The target is a bacterial HTH arsR-type domain-containing protein.

Target sequence: MRRIVLEERARILRALGTGSRMQILEILKAGPLEVGALAQQIDISQSAVSQHLKVLKELNLVSDRRRSYFIYYSLNPQEFARLEEMMMAVCRISSERSLRRVRRERLSALRDQLKAELERVQQALSMLKEEEEA

Starting nanobody, numbered sequentially along the chain: QVQLQESGGGLVQPGGSLRLSCAASGRTFGIYAMSWFRQAPGKEREFVAVAYHRPNITFYADSVQGRFTVSRDDAKNTVYLQMNSLKPEDTAVYYCAIVEFDEGNNFYDYWGQGTQVTVSS

All structures, and whether each change helped or hurt binding, come from computation and were not checked by experiment.

## Round 1: F107L

In the nanobody's CDR3, F107 lay against target P32, R65, R67 and Y72, with a backbone hydrogen bond to R67. F107L left predicted binding about the same and was not kept. Leucine retained both arginine contacts and the hydrogen bond but lost P32 and Y72, suggesting that an aromatic ring was not essential here.

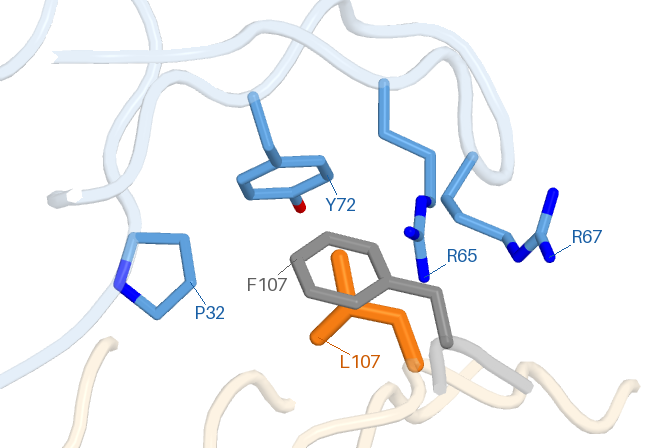
F107L with target P32, R65, R67 and Y72; in close-ups the old side chain is gray, the new one orange and the target's residues blue. Only one of the repeated predictions is pictured each time, with dashes for its possible hydrogen bonds; the description keeps to bonds found in a majority of the models.

## Round 2: F59Y

F59Y added a hydroxyl to a CDR2 ring that rested on target E34 and G36. The mutation was predicted to strengthen binding, and it became part of the running best. Tyrosine kept those contacts, reached Q40 and formed a hydrogen bond with Q46. The gain probably came from giving a polar helix residue a partner without sacrificing the ring's packing.

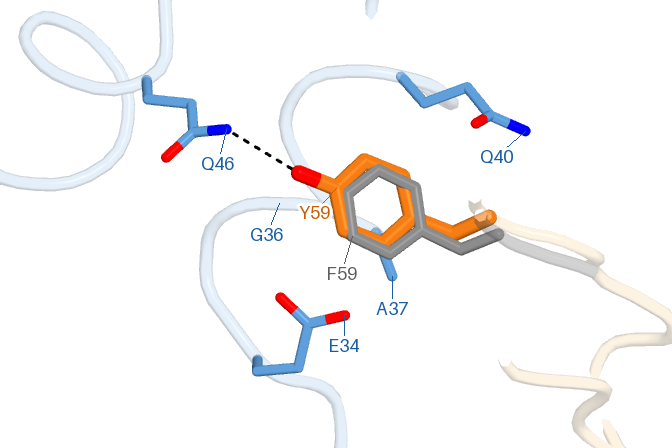
F59Y with target E34, G36, A37, Q40 and Q46.

## Round 3: D109G

D109G removed a CDR3 side chain that formed a salt bridge with target R67 and a hydrogen bond with S68. The predicted effect was strongly negative, and D109 stayed. The variant could not be placed reliably on the target. Glycine offers neither charge nor side-chain hydrogen bonding, and its flexibility may also have loosened CDR3.

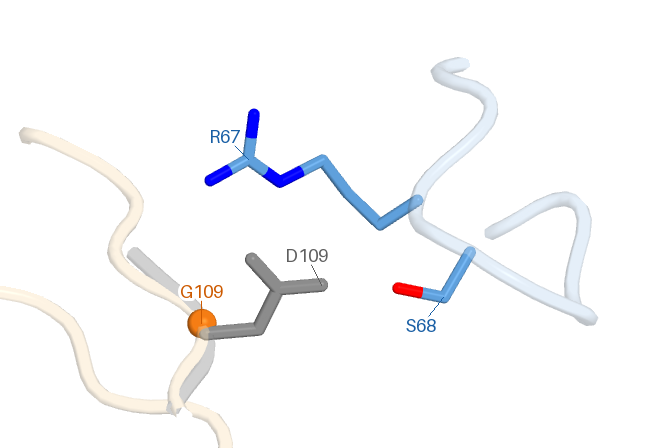
D109G, overlaid on the earlier design's pose, with target R67 and S68.

## Round 4: P55M

P55, in CDR2, touched target A30 and L33. With P55M the nanobody was a better predicted binder and became the running best. Methionine added G31 to those contacts, plausibly because a long, flexible, nonpolar chain could spread over this small hydrophobic patch. Elsewhere, Y59 gained target A37, while I57 left L33 and framework W111 left S68.

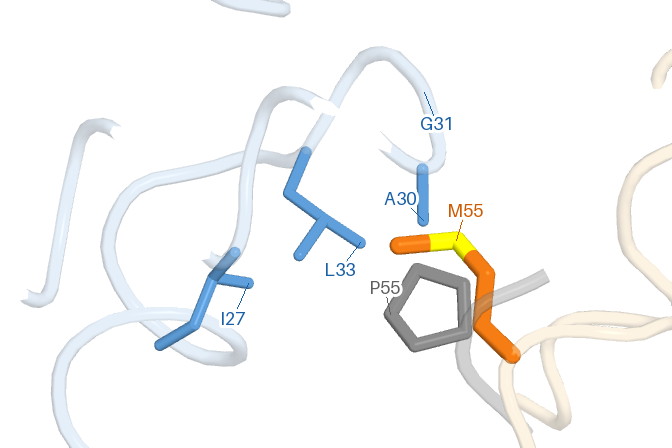
P55M with target I27, A30, G31 and L33.

## Round 5: I57L+T58S+F107R+D109T

In CDR2, I57 touched target Q41, and the backbone of T58 bonded to Q40. In CDR3, F107 met target P32, R67 and Y72, and D109 bonded to the backbone of S68. The combination was far less likely to bind, by the model, and was discarded. No trustworthy binding mode emerged. Adding a positive charge and removing a negative one near target R67 could have been unfavorable, but no single mutation can be blamed.

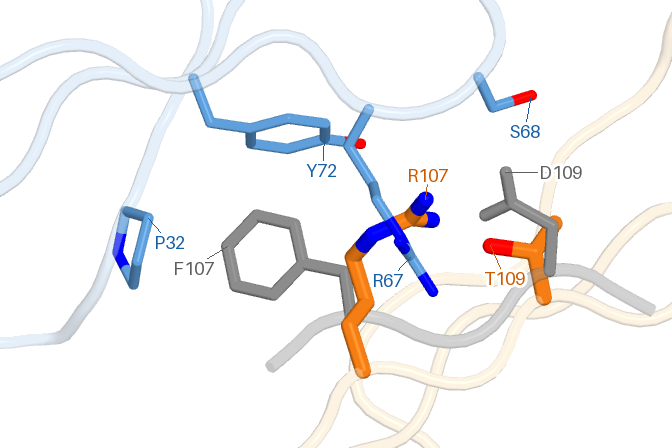
F107R+D109T, overlaid on the earlier design's pose, with target P32, R67, S68 and Y72.

## Round 6: T58L+F107M

T58 held target Q40 through its backbone, while F107 lay against P32, R67 and Y72. Mutating both was predicted to be advantageous, giving a new running best. L58 kept the backbone bond, which needs no particular side chain. M107 exchanged P32 for R65 and retained the bond to R67, and I57 regained target L33. Methionine may fit well along the arginines' nonpolar stems, although the credit belongs to the pair.

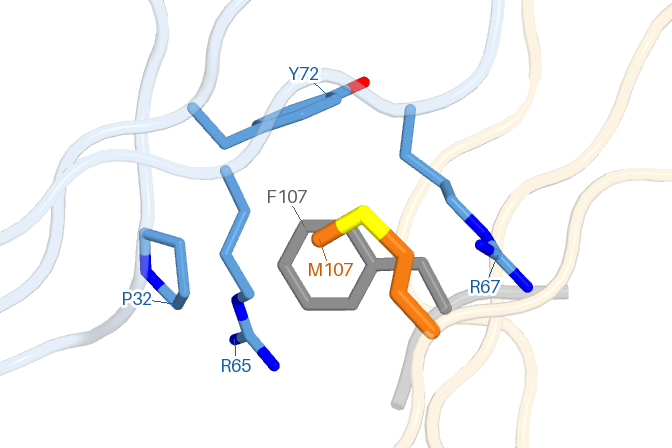
F107M with target P32, R65, R67 and Y72.

## Round 7: D109E

D109E lengthened the acidic side chain that was hydrogen-bonded to both the backbone and side chain of target S68. It was predicted to be tolerated, with no clear gain, so the running best stood. Glutamate still bonded to S68, though no longer to its backbone, and leaned against R67. Either acid seemed able to serve here.

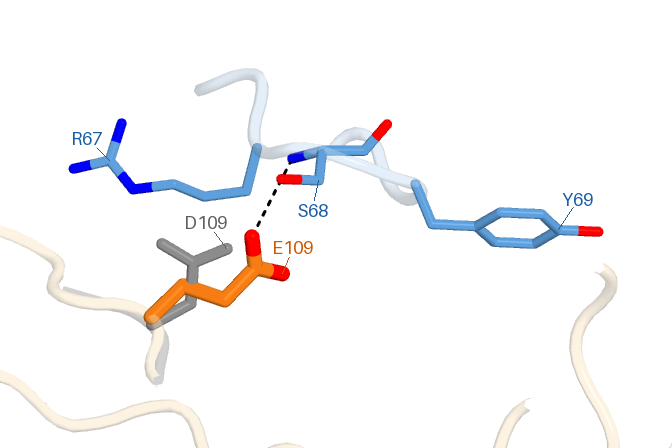
D109E with target R67, S68 and Y69, the old binder overlaid on the new pose.

## Round 8: Y32H+H53L+N105G+D109E

Y32, in CDR1, touched target G31 and P32 and bonded to the backbone of P32. H53, in CDR2, had no consistent partner. In CDR3, the backbone of N105 bonded to target R65, and D109 held S68. The predicted effect was positive, and all four mutations entered the running best.

The mutated positions kept essentially the same partners, and L53 still had none. The new contacts lay elsewhere: Y52 bonded to target E34 and touched A37, and V99 reached Y72. The loops may have settled differently, but the responsible mutation is unknown; D109E alone had been neutral.

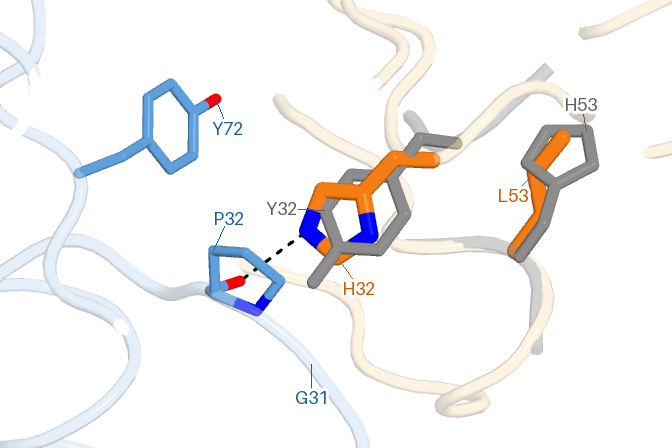
Y32H+H53L with target G31, P32 and Y72.

## Round 9: M55F+I57S

M55 covered target A30, G31 and L33, while I57 touched L33 and Q41. The pair was predicted to weaken binding greatly and was dropped. F55 additionally reached I27, and S57 traded isoleucine's contacts for a hydrogen bond to Q40. Meanwhile Y59 lost target E34, A37 and Q40. A bulkier residue at 55 and a small polar one at 57 may together have unseated CDR2, despite the new contacts.

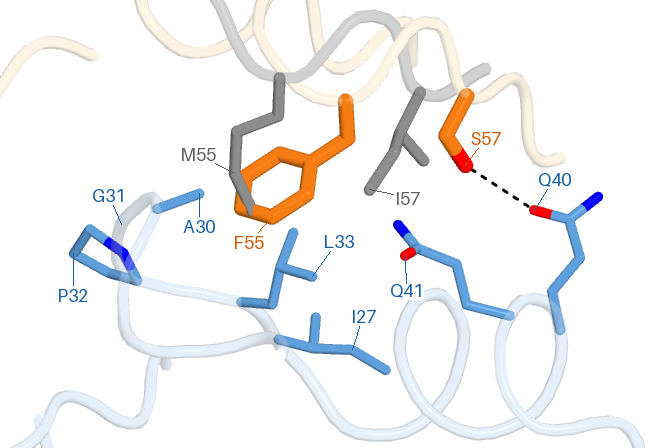
M55F+I57S with target I27, A30, G31, P32, L33, Q40 and Q41.

## Round 10: L58T+Y59F+G105N+M107F

These mutations restored four starting residues. The backbones of L58 and G105 bonded to target Q40 and R65, respectively; Y59 lay along E34, G36, A37 and Q40 and bonded to Q46; and M107 met R65, R67 and Y72. The variant was a poorer predicted binder and was set aside. F59 preserved the packing but lost the Q46 bond, a likely contributor given round 2. F107 gained P32 and a backbone bond to R67, but I57 lost target L33 and F101 lost Y72.

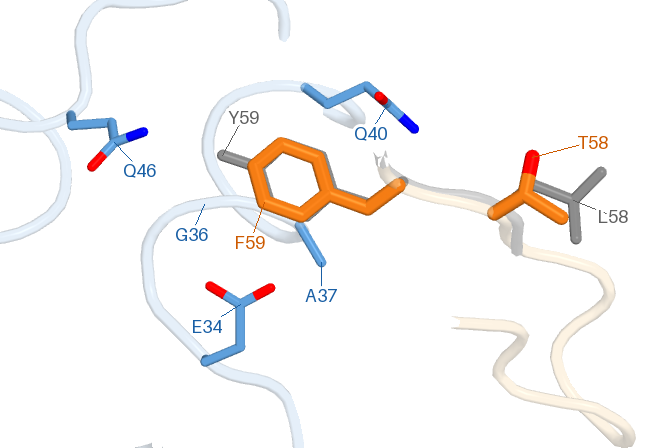
Y59F+L58T with target E34, G36, A37, Q40 and Q46.

## Round 11: Y59I

Y59I put a branched aliphatic side chain in place of the ring that spanned target E34, G36, A37 and Q40 and bonded to Q46. By the model, this variant was less likely to bind, so tyrosine remained. Isoleucine touched only A37 and Q40, although V50 gained target F70. Hydrophobicity alone apparently could not replace tyrosine's flat face and hydroxyl.

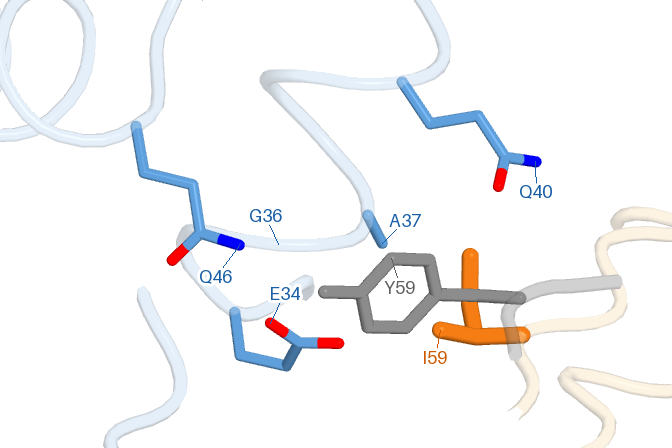
Y59I with target E34, G36, A37, Q40 and Q46.

## Round 12: V99W

V99, in CDR3, touched target Y72. V99W was predicted to be severely damaging and was not carried forward. Tryptophan kept Y72 and added R67, but F101 lost target Y72 and Y52 lost A37. The large ring probably crowded its neighbors out of position, costing more than it gained.

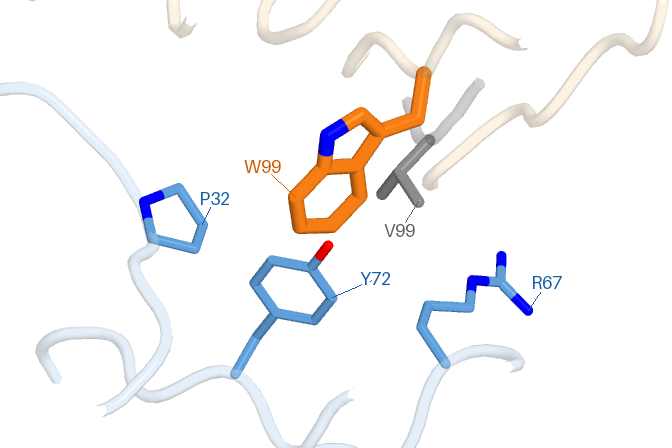
V99W with target P32, R67 and Y72.

## Round 13: M55I+M107Q

M55 lay over target A30, G31 and L33, and M107 over R65, R67 and Y72. Replacing both had a negative predicted effect, leaving the running best unchanged. The shorter I55 lost G31. Q107 found a hydrogen bond to S68 but gave up R65 and Y72. Reduced packing at either position could account for the decline.

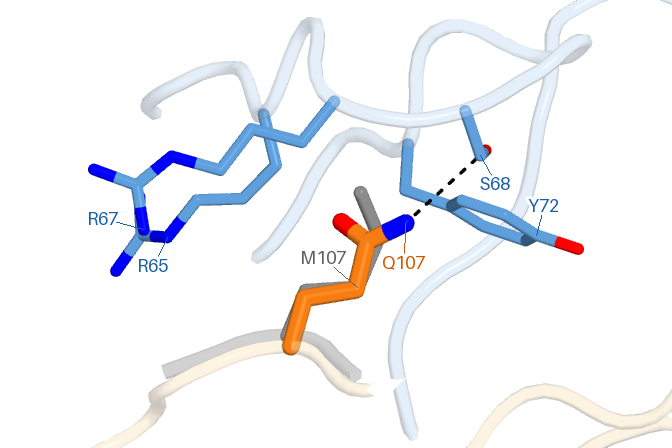
M107Q with target R65, R67, S68 and Y72.

## Round 14: G104D

G104, in CDR3, only grazed target R65. G104D made no appreciable difference to predicted binding and was not adopted. Aspartate found no lasting partner, which suggests that merely placing an acid near an arginine was not enough to form a salt bridge.

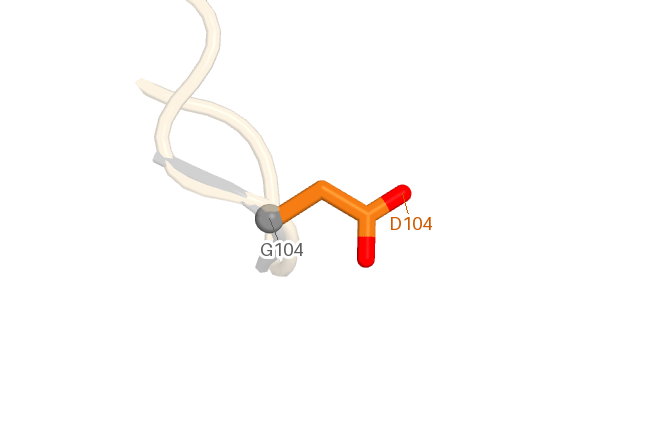
G104D, with no target residue close enough to be drawn.

## Round 15: L58T+Y59H+F101V+M107E

In CDR2, the backbone of L58 bonded to target Q40, and Y59 stretched from E34 to Q46. In CDR3, F101 touched target P32 and Y72, and M107 met R65, R67 and Y72. The set was predicted to weaken binding sharply and was rejected. T58 kept its bond, but H59 touched only G36, and V101 lost steady contact with the target. E107 formed a salt bridge with R67 while losing Y72. The combined loss of packing probably outweighed that charge pair.

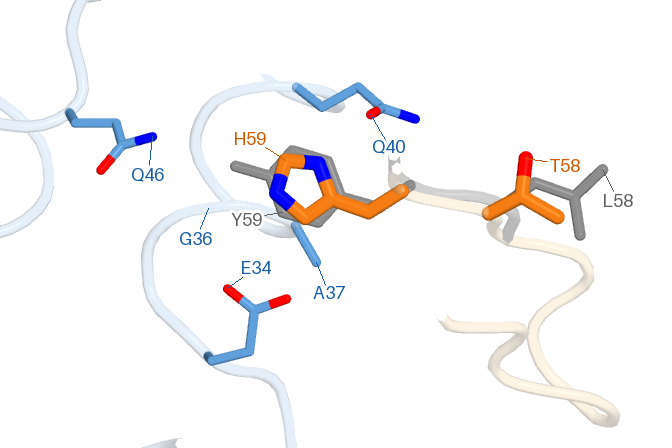
Y59H+L58T with target E34, G36, A37, Q40 and Q46.

## The overall best design

The best design came from round 8 and carried Y32H+H53L+P55M+T58L+F59Y+N105G+F107M+D109E. It was a far better predicted binder than the starting nanobody, although confidence in its modelled interface was only moderate.

Final sequence: QVQLQESGGGLVQPGGSLRLSCAASGRTFGIHAMSWFRQAPGKEREFVAVAYLRMNILYYADSVQGRFTVSRDDAKNTVYLQMNSLKPEDTAVYYCAIVEFDEGGNMYEYWGQGTQVTVSS

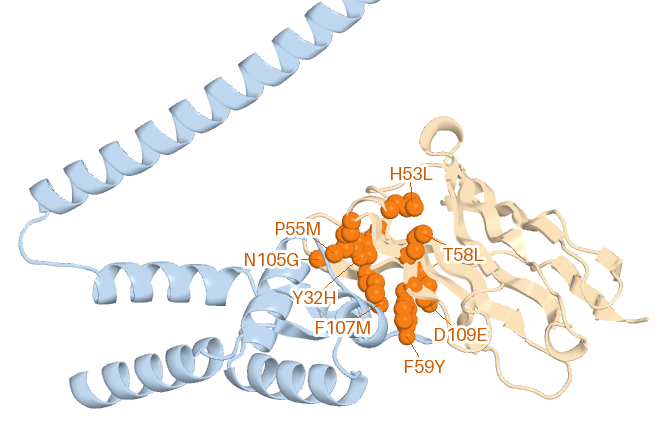
The whole final complex, with the target pale blue, the binder pale orange and the side chains that differ from the start as orange spheres.

## What the predictions favor

Against the target surface from A30 to Q46, the predictions favored tyrosine at nanobody position 59, able to lie flat and bond to Q46, and a flexible nonpolar methionine at 55. Single mutations supported both choices. I57 and Y52 completed the cover of target L33, and H32 held the backbone of P32.

Around target R65 to Y72, they favored an acid at nanobody position 109 to bond to S68, a compact residue at 99 and, less certainly, a nonpolar chain at 107 and the ring of F101. Positions 58 and 105 bonded through their backbones, while framework F37 and F47, never varied, covered target Y69 and F70.

The clearest things to avoid were glycine at 109, tryptophan at 99 and isoleucine at 59. Polar or charged replacements at 57 and 107 also fared poorly, though only in combinations. Across these predictions, a new contact seldom paid off when it came at the expense of packing already in place.